The target was 5-formyltetrahydrofolate cyclo-ligase from Lactobacillaceae.

Target sequence: MEKKQLRGKQIKALNQNKDKTAEEAKQLLAKLLKTPEWQQAKTIATTVSGPFEVPTKPIIEAAQNAGKKVYLPKTMPHRQMAFLLFTDYEDLVKSDFSIPEPVYNEDNLNQKPDLVIVPGLAFAKDSNYRVGFGGGYYDRFLAQYKGKTVALVPSTMEFTSVDWEVKDHDIRIDKLITLD

Starting minibinder sequence: NNMSEDEREEYEELKEAALDIIEIMSIAGFSFKDAIKRGLFSDRMIEILQEEYGGKTVEELVEYFDQ

Folding the sequences together gives this model.
Amino acid sequence: MEKKQLRGKQIKALNQNKDKTAEEAKQLLAKLLKTPEWQQAKTIATTVSGPFEVPTKPIIEAAQNAGKKVYLPKTMPHRQMAFLLFTDYEDLVKSDFSIPEPVYNEDNLNQKPDLVIVPGLAFAKDSNYRVGFGGGYYDRFLAQYKGKTVALVPSTMEFTSVDWEVKDHDIRIDKLITLD
Amino acid sequence: NNMSEDEREEYEELKEAALDIIEIMSIAGFSFKDAIKRGLFSDRMIEILQEEYGGKTVEELVEYFDQ
């Protein structure tokens, strides 16, 4: 299946299953908290989740309650991302059209967090490949990143095998956290 | 020509990304208006769409894409 077609189908399915995804996310978080990758990480990168994604506010709260530093992405030119220290949602900047992002400050930059929680629309259980939102931002970042990657995979995002064309620059996620 | 080559490449990348968002969201059953409301475009992406479509306002872009 072509990735644009798959992305559209997945967004539709995720929107139709928002309550199911939110409920499953509770179980996925509980599993994440038990992993060595989470327990050993002092610095966590995650996202500001959209309305049909796995909610990230509970992940951020769990990280901060455990004394971990949280980093959120700001989009940068040439499909780059800057991961910047998150303290409170009030510090995020929302423009006219975009979702909230942290303000760029070199003192808050961390491009080598211990654990990156990677968002996506589809994940293949047999190979750990993912389909993202299409900008290539995570693929570019992860190509240079040497730390640990994890994804929380609700049932709507779960594929047994790759149902899309995998390109040479596509990156596999180190660990997929699934319900089963 | 008042843009550098680097600025032109960025412009074309953001234009392509914005058009891709419109297409993907249409496949998902969402209008351009819905995509805007969901925060899927950067401010720069919206500026680029306005320039590419004859300086339309955002409302005029909605009419154009969602007719």
């Amino acid at each position: 299946m072509e990735k644009k077609q798959l992305r559209g189908k997945q967004i539709k399915a995720l929107n139709q299953n928002k309550d199911k995804t939110a409920e499953e996310a509770k179980q996925l978080l509980a599993k994440l908290l038990k992993t060595p990758e989470w327990q050993q990480a002092k610095t966590i990168a995650t996202t500001v989740s959209g309305p049909f994604e796995v909610p990230t506010k509970p992940i951020i709260e769990a990280a901060q309650n455990a004394g971990k530093k949280v980093y959120l992405p700001k989009t940068m030119p040439h499909r780059q991302m800057a991961f910047l220290l998150f303290t409170d949602y009030e510090d995020l900047v929302k423009s006219d059209f975009s979702i909230p992002e942290p303000v760029y400050n070199e003192d808050n930059l961390n491009q080598k967090p211990d654990l990156v929680i990677v968002p996506g629309l589809a994940f293949a259980k047999d190979s750990n490949y993912r389909v993202g939102f299409g900008g290539g931002y995570y693929d570019r970042f992860l190509a240079q990143y040497k730390g640990k990657t994890v994804a929380l995979v609700p049932s709507t995002m779960e594929f047994t095998s790759v149902d899309w064309e995998v390109k040479d620059h596509d990156i596999r996620i180190d660990k997929l956290i699934t319900l089963d | 020509n008042n843009m550098s080559e680097d600025e032109r490449e960025e412009y074309e990348e953001l234009k392509e990304a914005a058009l891709d968002i419109i297409e993907i969201m249409s496949i998902a059953g969402f209008s351009f208006k819905d995509a805007i409301k969901r925060g899927l475009f950067s401010d720069r992406m919206i500026e680029i769409l306005q320039e590419e479509y004859g300086g339309k306002t955002v409302e005029e872009l909605v009419e154009y894409f969602d007719q």

All structures and binding effects described here were computed, and none was measured.

The first variant was p.Ala28Tyr, in the binder's first helix, where alanine sat against target Gly8, Ile11 and Lys12. The change was predicted to be very harmful. No reliable bound arrangement emerged, so the explanation is an inference: glycine lets a neighbouring helix come very close, probably leaving room for a methyl group but not an aromatic ring.

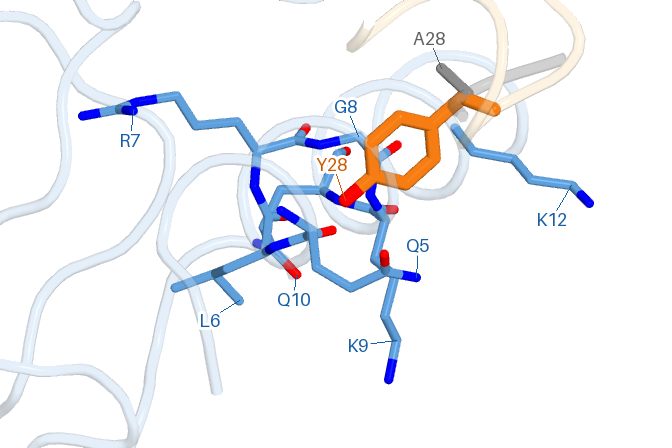
The p.Ala28Tyr variant laid onto the earlier pose near target Gly8 and Lys12, with the old side chain gray, the new one orange and target residues blue. The close-ups each come from a single predicted structure, whose polar contacts are dashed; only those that persist from model to model count as bonds in the text.

Next, p.Ser42Thr/p.Asp43Ser altered the entry to the binder's third helix. Ser42 only grazed target Ser98, while Asp43 hydrogen-bonded to target Ser95 and the backbone of Asp96 and Phe97. The prediction for the pair was strongly harmful, with no dependable placement of the binder. Serine may have been too short to replace aspartate's bonds, although threonine could also have contributed.

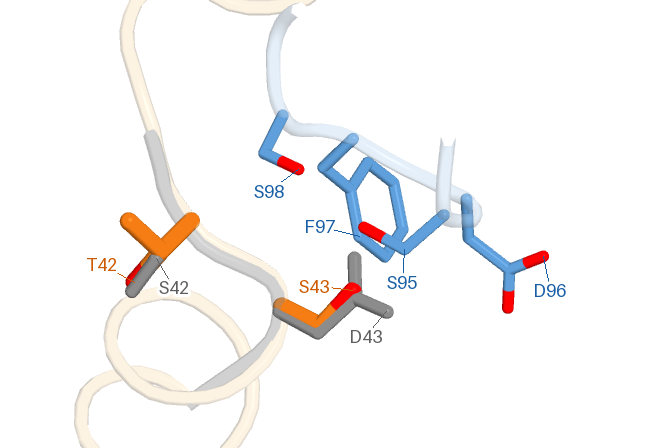
The p.Ser42Thr/p.Asp43Ser variant superimposed on the earlier pose beside target Ser95, Asp96, Phe97 and Ser98.

In p.Ser42Trp, the same loop serine, with its faint contact to target Ser98, was replaced alone. This too was predicted to be very harmful, and the complex became uncertain. A residue that contributes little contact can still have little space around it, and the indole probably did not fit.

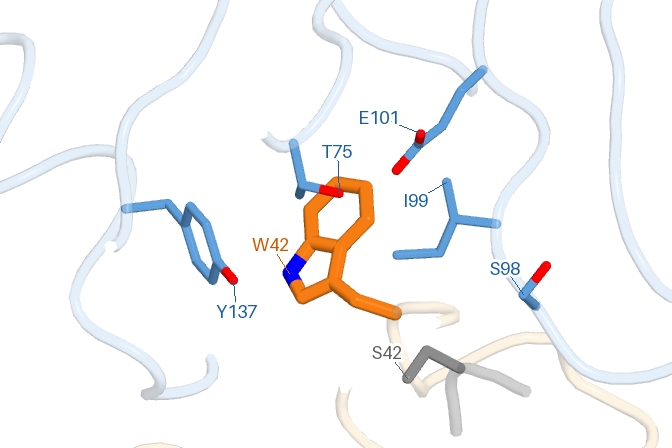
The p.Ser42Trp change with target Ser98, Ile99, Glu101 and Tyr137.

The change p.Ile46Tyr replaced a third-helix residue that rested on target Phe97, as did binder Ile36 and Val58. It came out as severely harmful in the prediction. No convincing binding mode remained, possibly because the longer, polar-tipped tyrosine disrupted the aliphatic cluster receiving the target's ring.

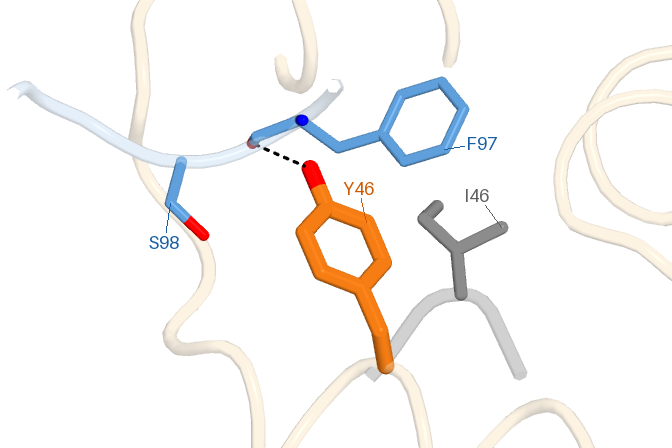
The p.Ile46Tyr change beside target Phe97 and Ser98.

With the starting design still the baseline, p.Glu5Asp/p.Gly39Ala followed. Glu5, in the first helix, had no persistent target contact, and the loop residue Gly39 brushed target Phe97, Ser98 and Ile99. The pair was predicted to be helpful and became the baseline. Ala39 now packed against target Ser98 and Ile99, and binder Phe41 gained a backbone-to-backbone hydrogen bond with target Phe97. The added methyl plausibly filled a small gap and steadied the loop, though neither change was tested alone.

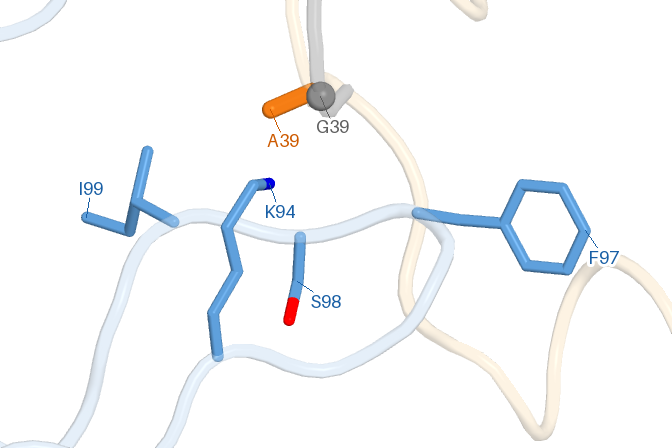
The p.Gly39Ala change with target Phe97, Ser98 and Ile99.

One position along the loop, p.Leu40Met replaced a leucine that only skimmed target Phe97. The predicted effect was helpful, and the change was carried forward. Met40 lay against target Phe52 and Phe133, although binder Phe41 lost backbone hydrogen bonds to target Phe97 and Ser98. Methionine is unbranched and flexible, and its sulfur interacts well with aromatic rings, so reaching these phenylalanines probably outweighed the lost bonds.

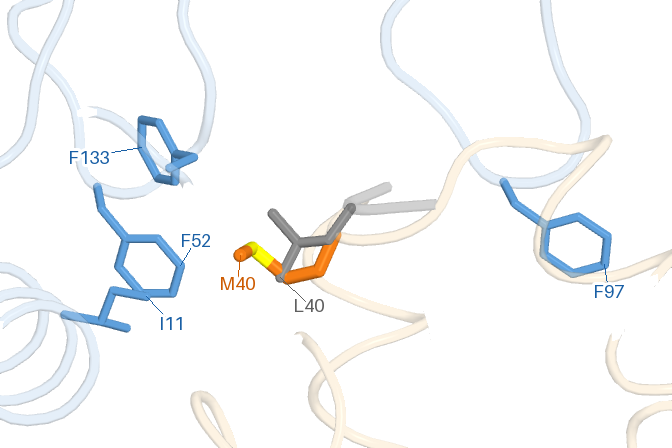
The p.Leu40Met change among target Ile11, Phe52, Phe97 and Phe133.

The variant p.Arg38Asp/p.Ile46Trp changed a second-helix arginine lying on target Pro51 and Phe52, along with the isoleucine facing target Phe97. Together they were predicted to be very harmful. Both new residues kept those partners, Trp46 added a hydrogen bond to the Phe97 backbone, and binder Asp43 gained one to target Ser98. However, binder Met25 and Phe30 lost target Phe52, and binder Ile27 lost target Gln5. The local gains seem to have cost packing elsewhere, with either change possibly responsible.

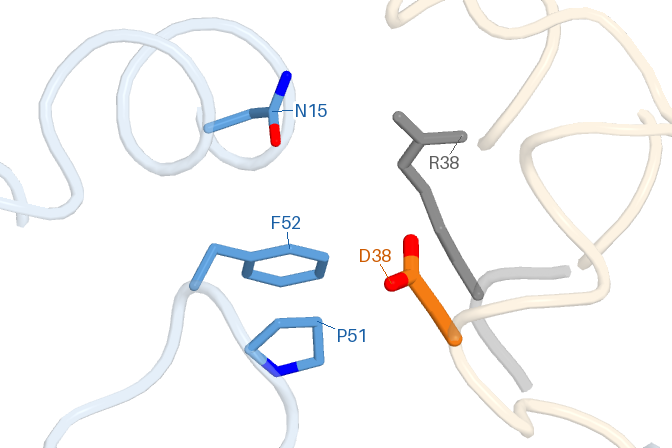
The p.Arg38Asp change near target Asn15, Pro51 and Phe52.

Then p.Ala39Gly/p.Asp43Asn removed the methyl touching target Ser98 and neutralized the aspartate, which bonded to target Ser95 and the Phe97 and Ser98 backbone despite the nearby negative charge of Asp96. The computed outcome was strongly harmful. Asn43 bonded only to target Ser98, Gly39 hardly reached target Ile99, and contacts with target His78, Arg79 and Phe52 were lost elsewhere. Any relief of charge repulsion apparently failed to repay the lost bonds and packing.

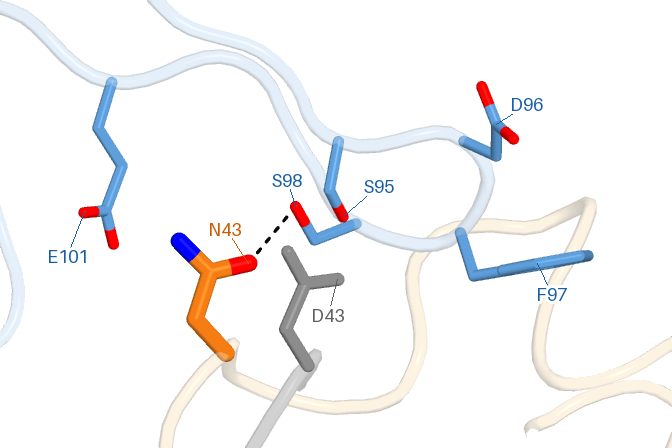
The p.Asp43Asn change with target Ser95, Asp96, Phe97 and Ser98.

Both changes in p.Ala17Ser/p.Met25Leu lay in the first helix, where Ala17 had a marginal contact with target Arg79 and Met25 packed against target Ile11 and Phe52. This combination was predicted to be very harmful and gave no trustworthy complex. Branched leucine may have lacked methionine's reach, and serine may have weakened the helix, but the two effects could not be separated.

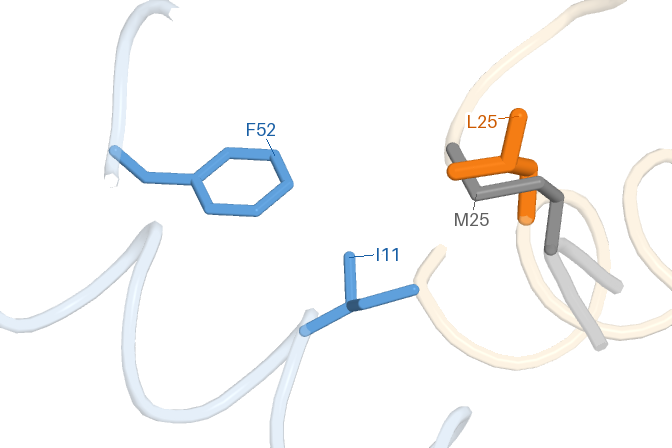
The p.Met25Leu change beside target Ile11 and Phe52.

In the same helix, p.Glu13Ile replaced a glutamate that formed a salt bridge with target Arg79. It was predicted to be harmless but no improvement, so the baseline stayed. Ile13 packed against target Arg79 and Phe97. Binder Glu9 took over from Asp6 in bonding to target His78, while other packing contacts came and went. The new nonpolar contact probably about balanced what was lost.

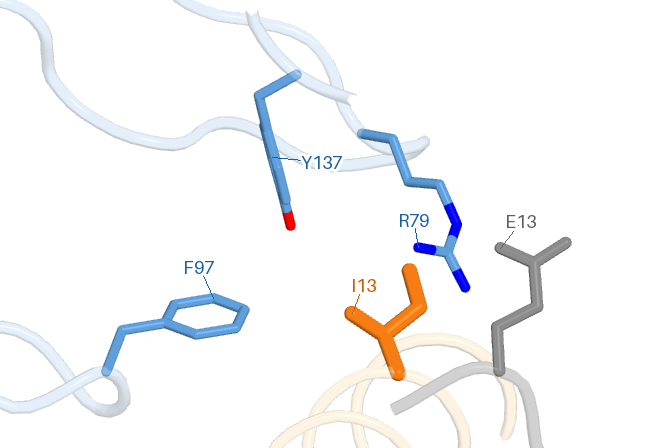
The p.Glu13Ile change with target Arg79, Phe97 and Tyr137.

With p.Met25Gln, the methionine touching target Ile11 and Phe52 was changed on its own. A large harmful effect was predicted. Gln25 kept only a trace of contact with Ile11, and binder Phe30, Arg38 and Met40 lost their packing on target Phe52, Pro51 and Phe133, respectively. Glutamine is about as long as methionine, which suggests that this patch depended on a nonpolar side chain here.

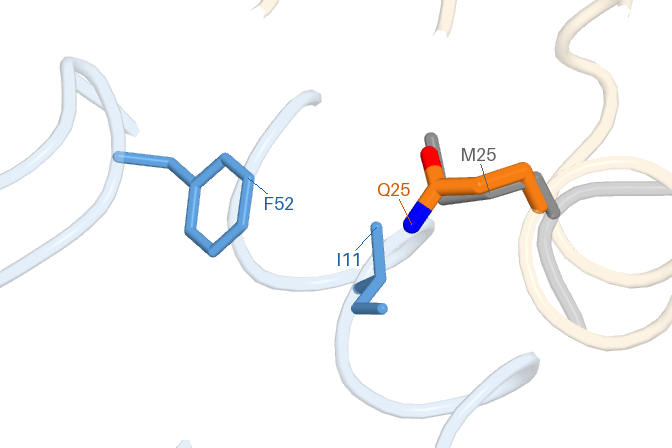
The p.Met25Gln change beside target Ile11 and Phe52.

The change p.Val62Glu fell in the fourth helix, at a valine with no lasting target contact. It was predicted to be helpful and joined the baseline. Glu62 made no lasting contact either, and binder Glu13 lost its salt bridge to target Arg79, so the contacts did not explain the gain. One possibility is that glutamate, which favors helices more than valine does, suited the binder's own fold.

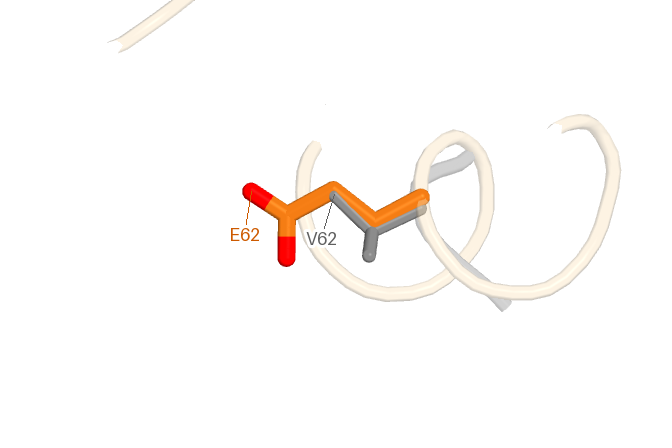
The p.Val62Glu change, with no target residue close enough to draw.

Back in the loop, p.Met40Glu replaced the methionine resting on target Phe52 and Phe133. The prediction was severely harmful, and the binder could no longer be placed with confidence. Burying a carboxylate against phenylalanines would strip away its water without supplying a charged partner, which is the likely reason.

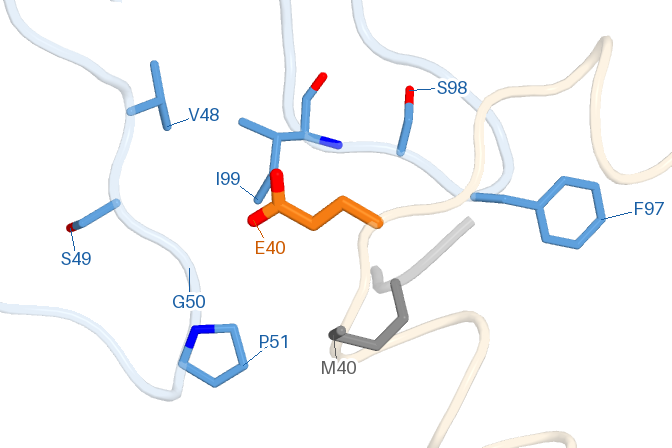
The p.Met40Glu variant laid onto the earlier pose near target Pro51, Phe97, Ser98 and Ile99.

In p.Ile24Thr/p.Ala39Met, the first-helix isoleucine had packed against target Lys4 and Arg7, and the loop alanine against target Ser98 and Ile99. The pair was predicted to be very harmful. Thr24 kept only Arg7, and binder Asp20 also lost its packing on target Lys4, although binder Ile27 picked that residue up. Met39 added target Phe97 to its contacts. Threonine may have covered the lysine's hydrocarbon stem poorly, or methionine may have crowded the loop.

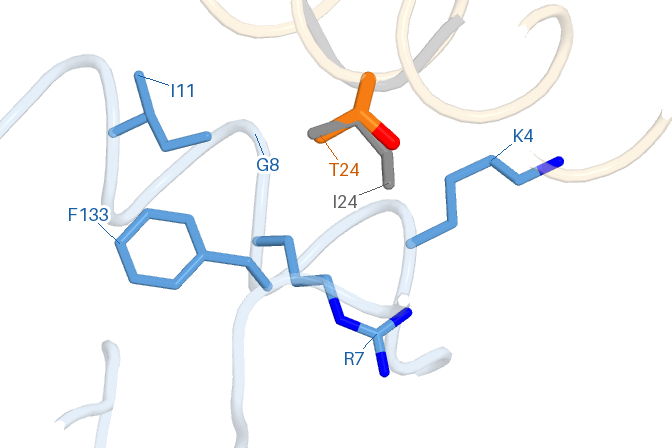
The p.Ile24Thr change with target Lys4, Arg7, Gly8 and Ile11.

The change p.Arg38Glu reversed the charge of the arginine that lay on target Pro51 and Phe52, close to the positive Lys18. Its modelled effect was strongly harmful. Glu38 found no steady partner and the binder shifted, with its Glu10 losing target Pro77 and the His78 backbone and approaching the negative Asp96. Arginine's packing probably mattered more than its repulsion from lysine. Both variants with an acid here fared badly, so the charge itself may also have been unsuitable.

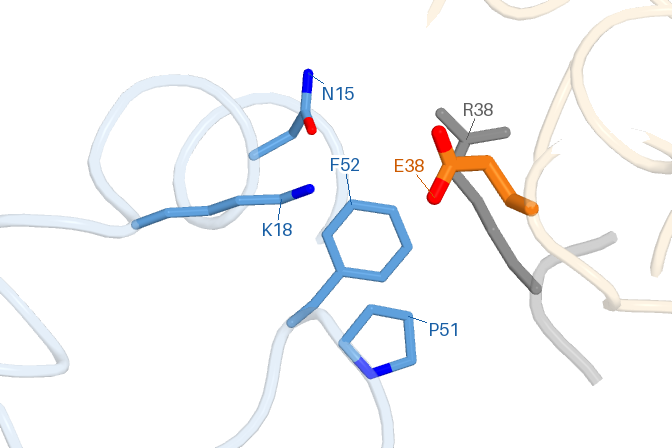
The p.Arg38Glu change near target Asn15, Lys18, Pro51 and Phe52.

The variant p.Asp6Tyr/p.Ile36Leu replaced a first-helix aspartate that touched and hydrogen-bonded to target His78, and a second-helix isoleucine on target Phe97. It was predicted to be very harmful. Both replacements still touched their partners, but the hydrogen bond disappeared and binder Ala39 lost target Ile99. The missing bond or leucine's different branching could have been responsible, though these modest differences did not clearly explain so large a drop.

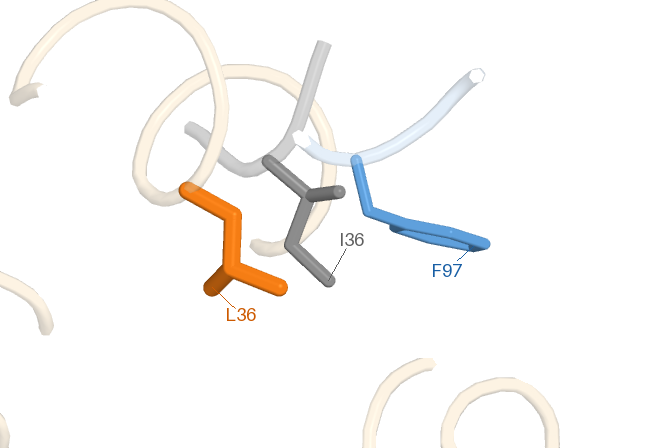
The p.Ile36Leu change beside target Phe97, with the old binder laid onto the new pose.

Next, p.Glu10Asp shortened a first-helix glutamate that packed against target Pro77 and His78 and bonded to the His78 backbone. The change was harmless in the prediction, with no real gain, and was not kept. Asp10 retained the hydrogen bond and the Pro77 contact, suggesting that its packing on His78 was dispensable.

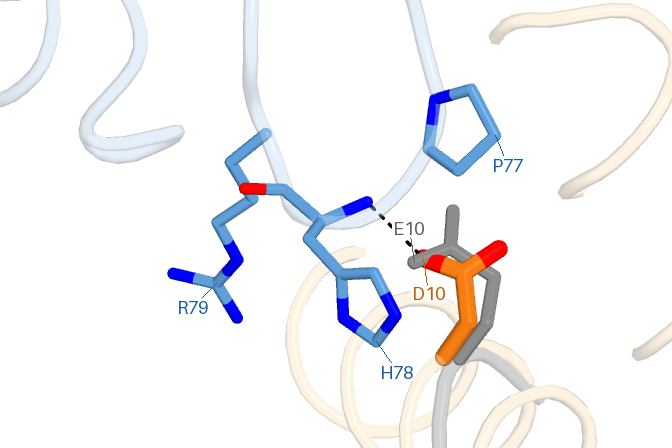
The p.Glu10Asp change with target Pro77, His78 and Arg79.

The change p.Asp43His replaced the aspartate that, in this baseline, touched target Ser95 and bonded to the backbone of Asp96 and Phe97. It was predicted to be highly harmful. His43 instead touched and bonded to target Ser98 alone. In line with the serine and asparagine variants, this suggests that a compact carboxylate was best suited to accept hydrogen bonds from this target loop.

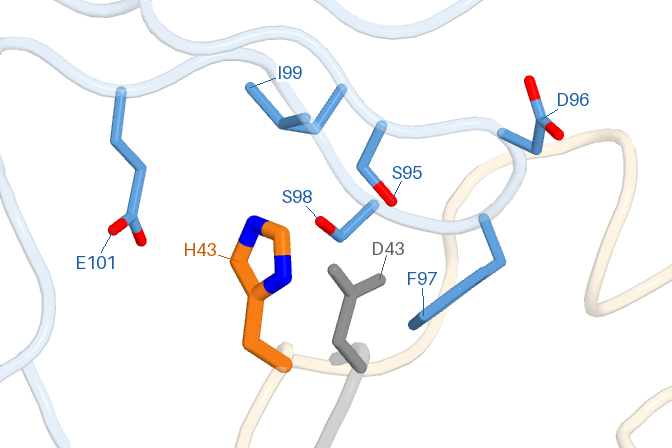
The p.Asp43His change with target Ser95, Asp96, Phe97 and Ser98.

The best design carried p.Glu5Asp/p.Gly39Ala/p.Leu40Met/p.Val62Glu. Together these changes were predicted to be very helpful relative to the start, and the interface was modelled with confidence.

Final sequence: NNMSDDEREEYEELKEAALDIIEIMSIAGFSFKDAIKRAMFSDRMIEILQEEYGGKTVEELEEYFDQ

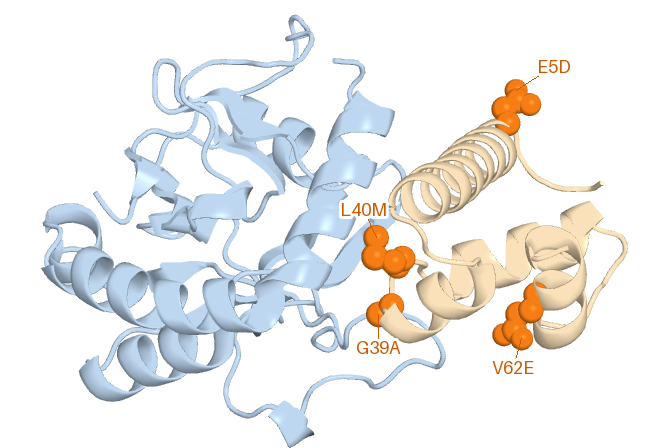
The whole final complex, with the target pale blue, the binder pale orange and the side chains that differ from the start as orange spheres.

Overall, the predictions favored a close nonpolar fit against the target's first helix: a small residue at binder position 28, isoleucines at 24 and 27, and the acids Asp20 and Glu23 alongside to pair with target Lys4. Around target Phe52 and Phe133, they favored flexible hydrophobic side chains, namely binder Met25 and Met40, supported by Phe30 and Arg38. Target Phe97 was held by binder Ile36, Ile46 and Val58, with Ala39 fitting against the same target loop and Asp43 bonding to its backbone. Binder Asp6 and Glu10 supplied hydrogen bonds at target His78, with either acid acceptable at 10, while position 13 tolerated isoleucine.

The predictions argued against aromatic bulk at binder positions 28, 42 and 46, polar replacements for either methionine, an acid at 38, and giving up the aspartate at 43. Nearby like charges were a poor reason to change Arg38 or Asp43, whose packing and hydrogen bonds appeared to be worth more than the repulsion cost.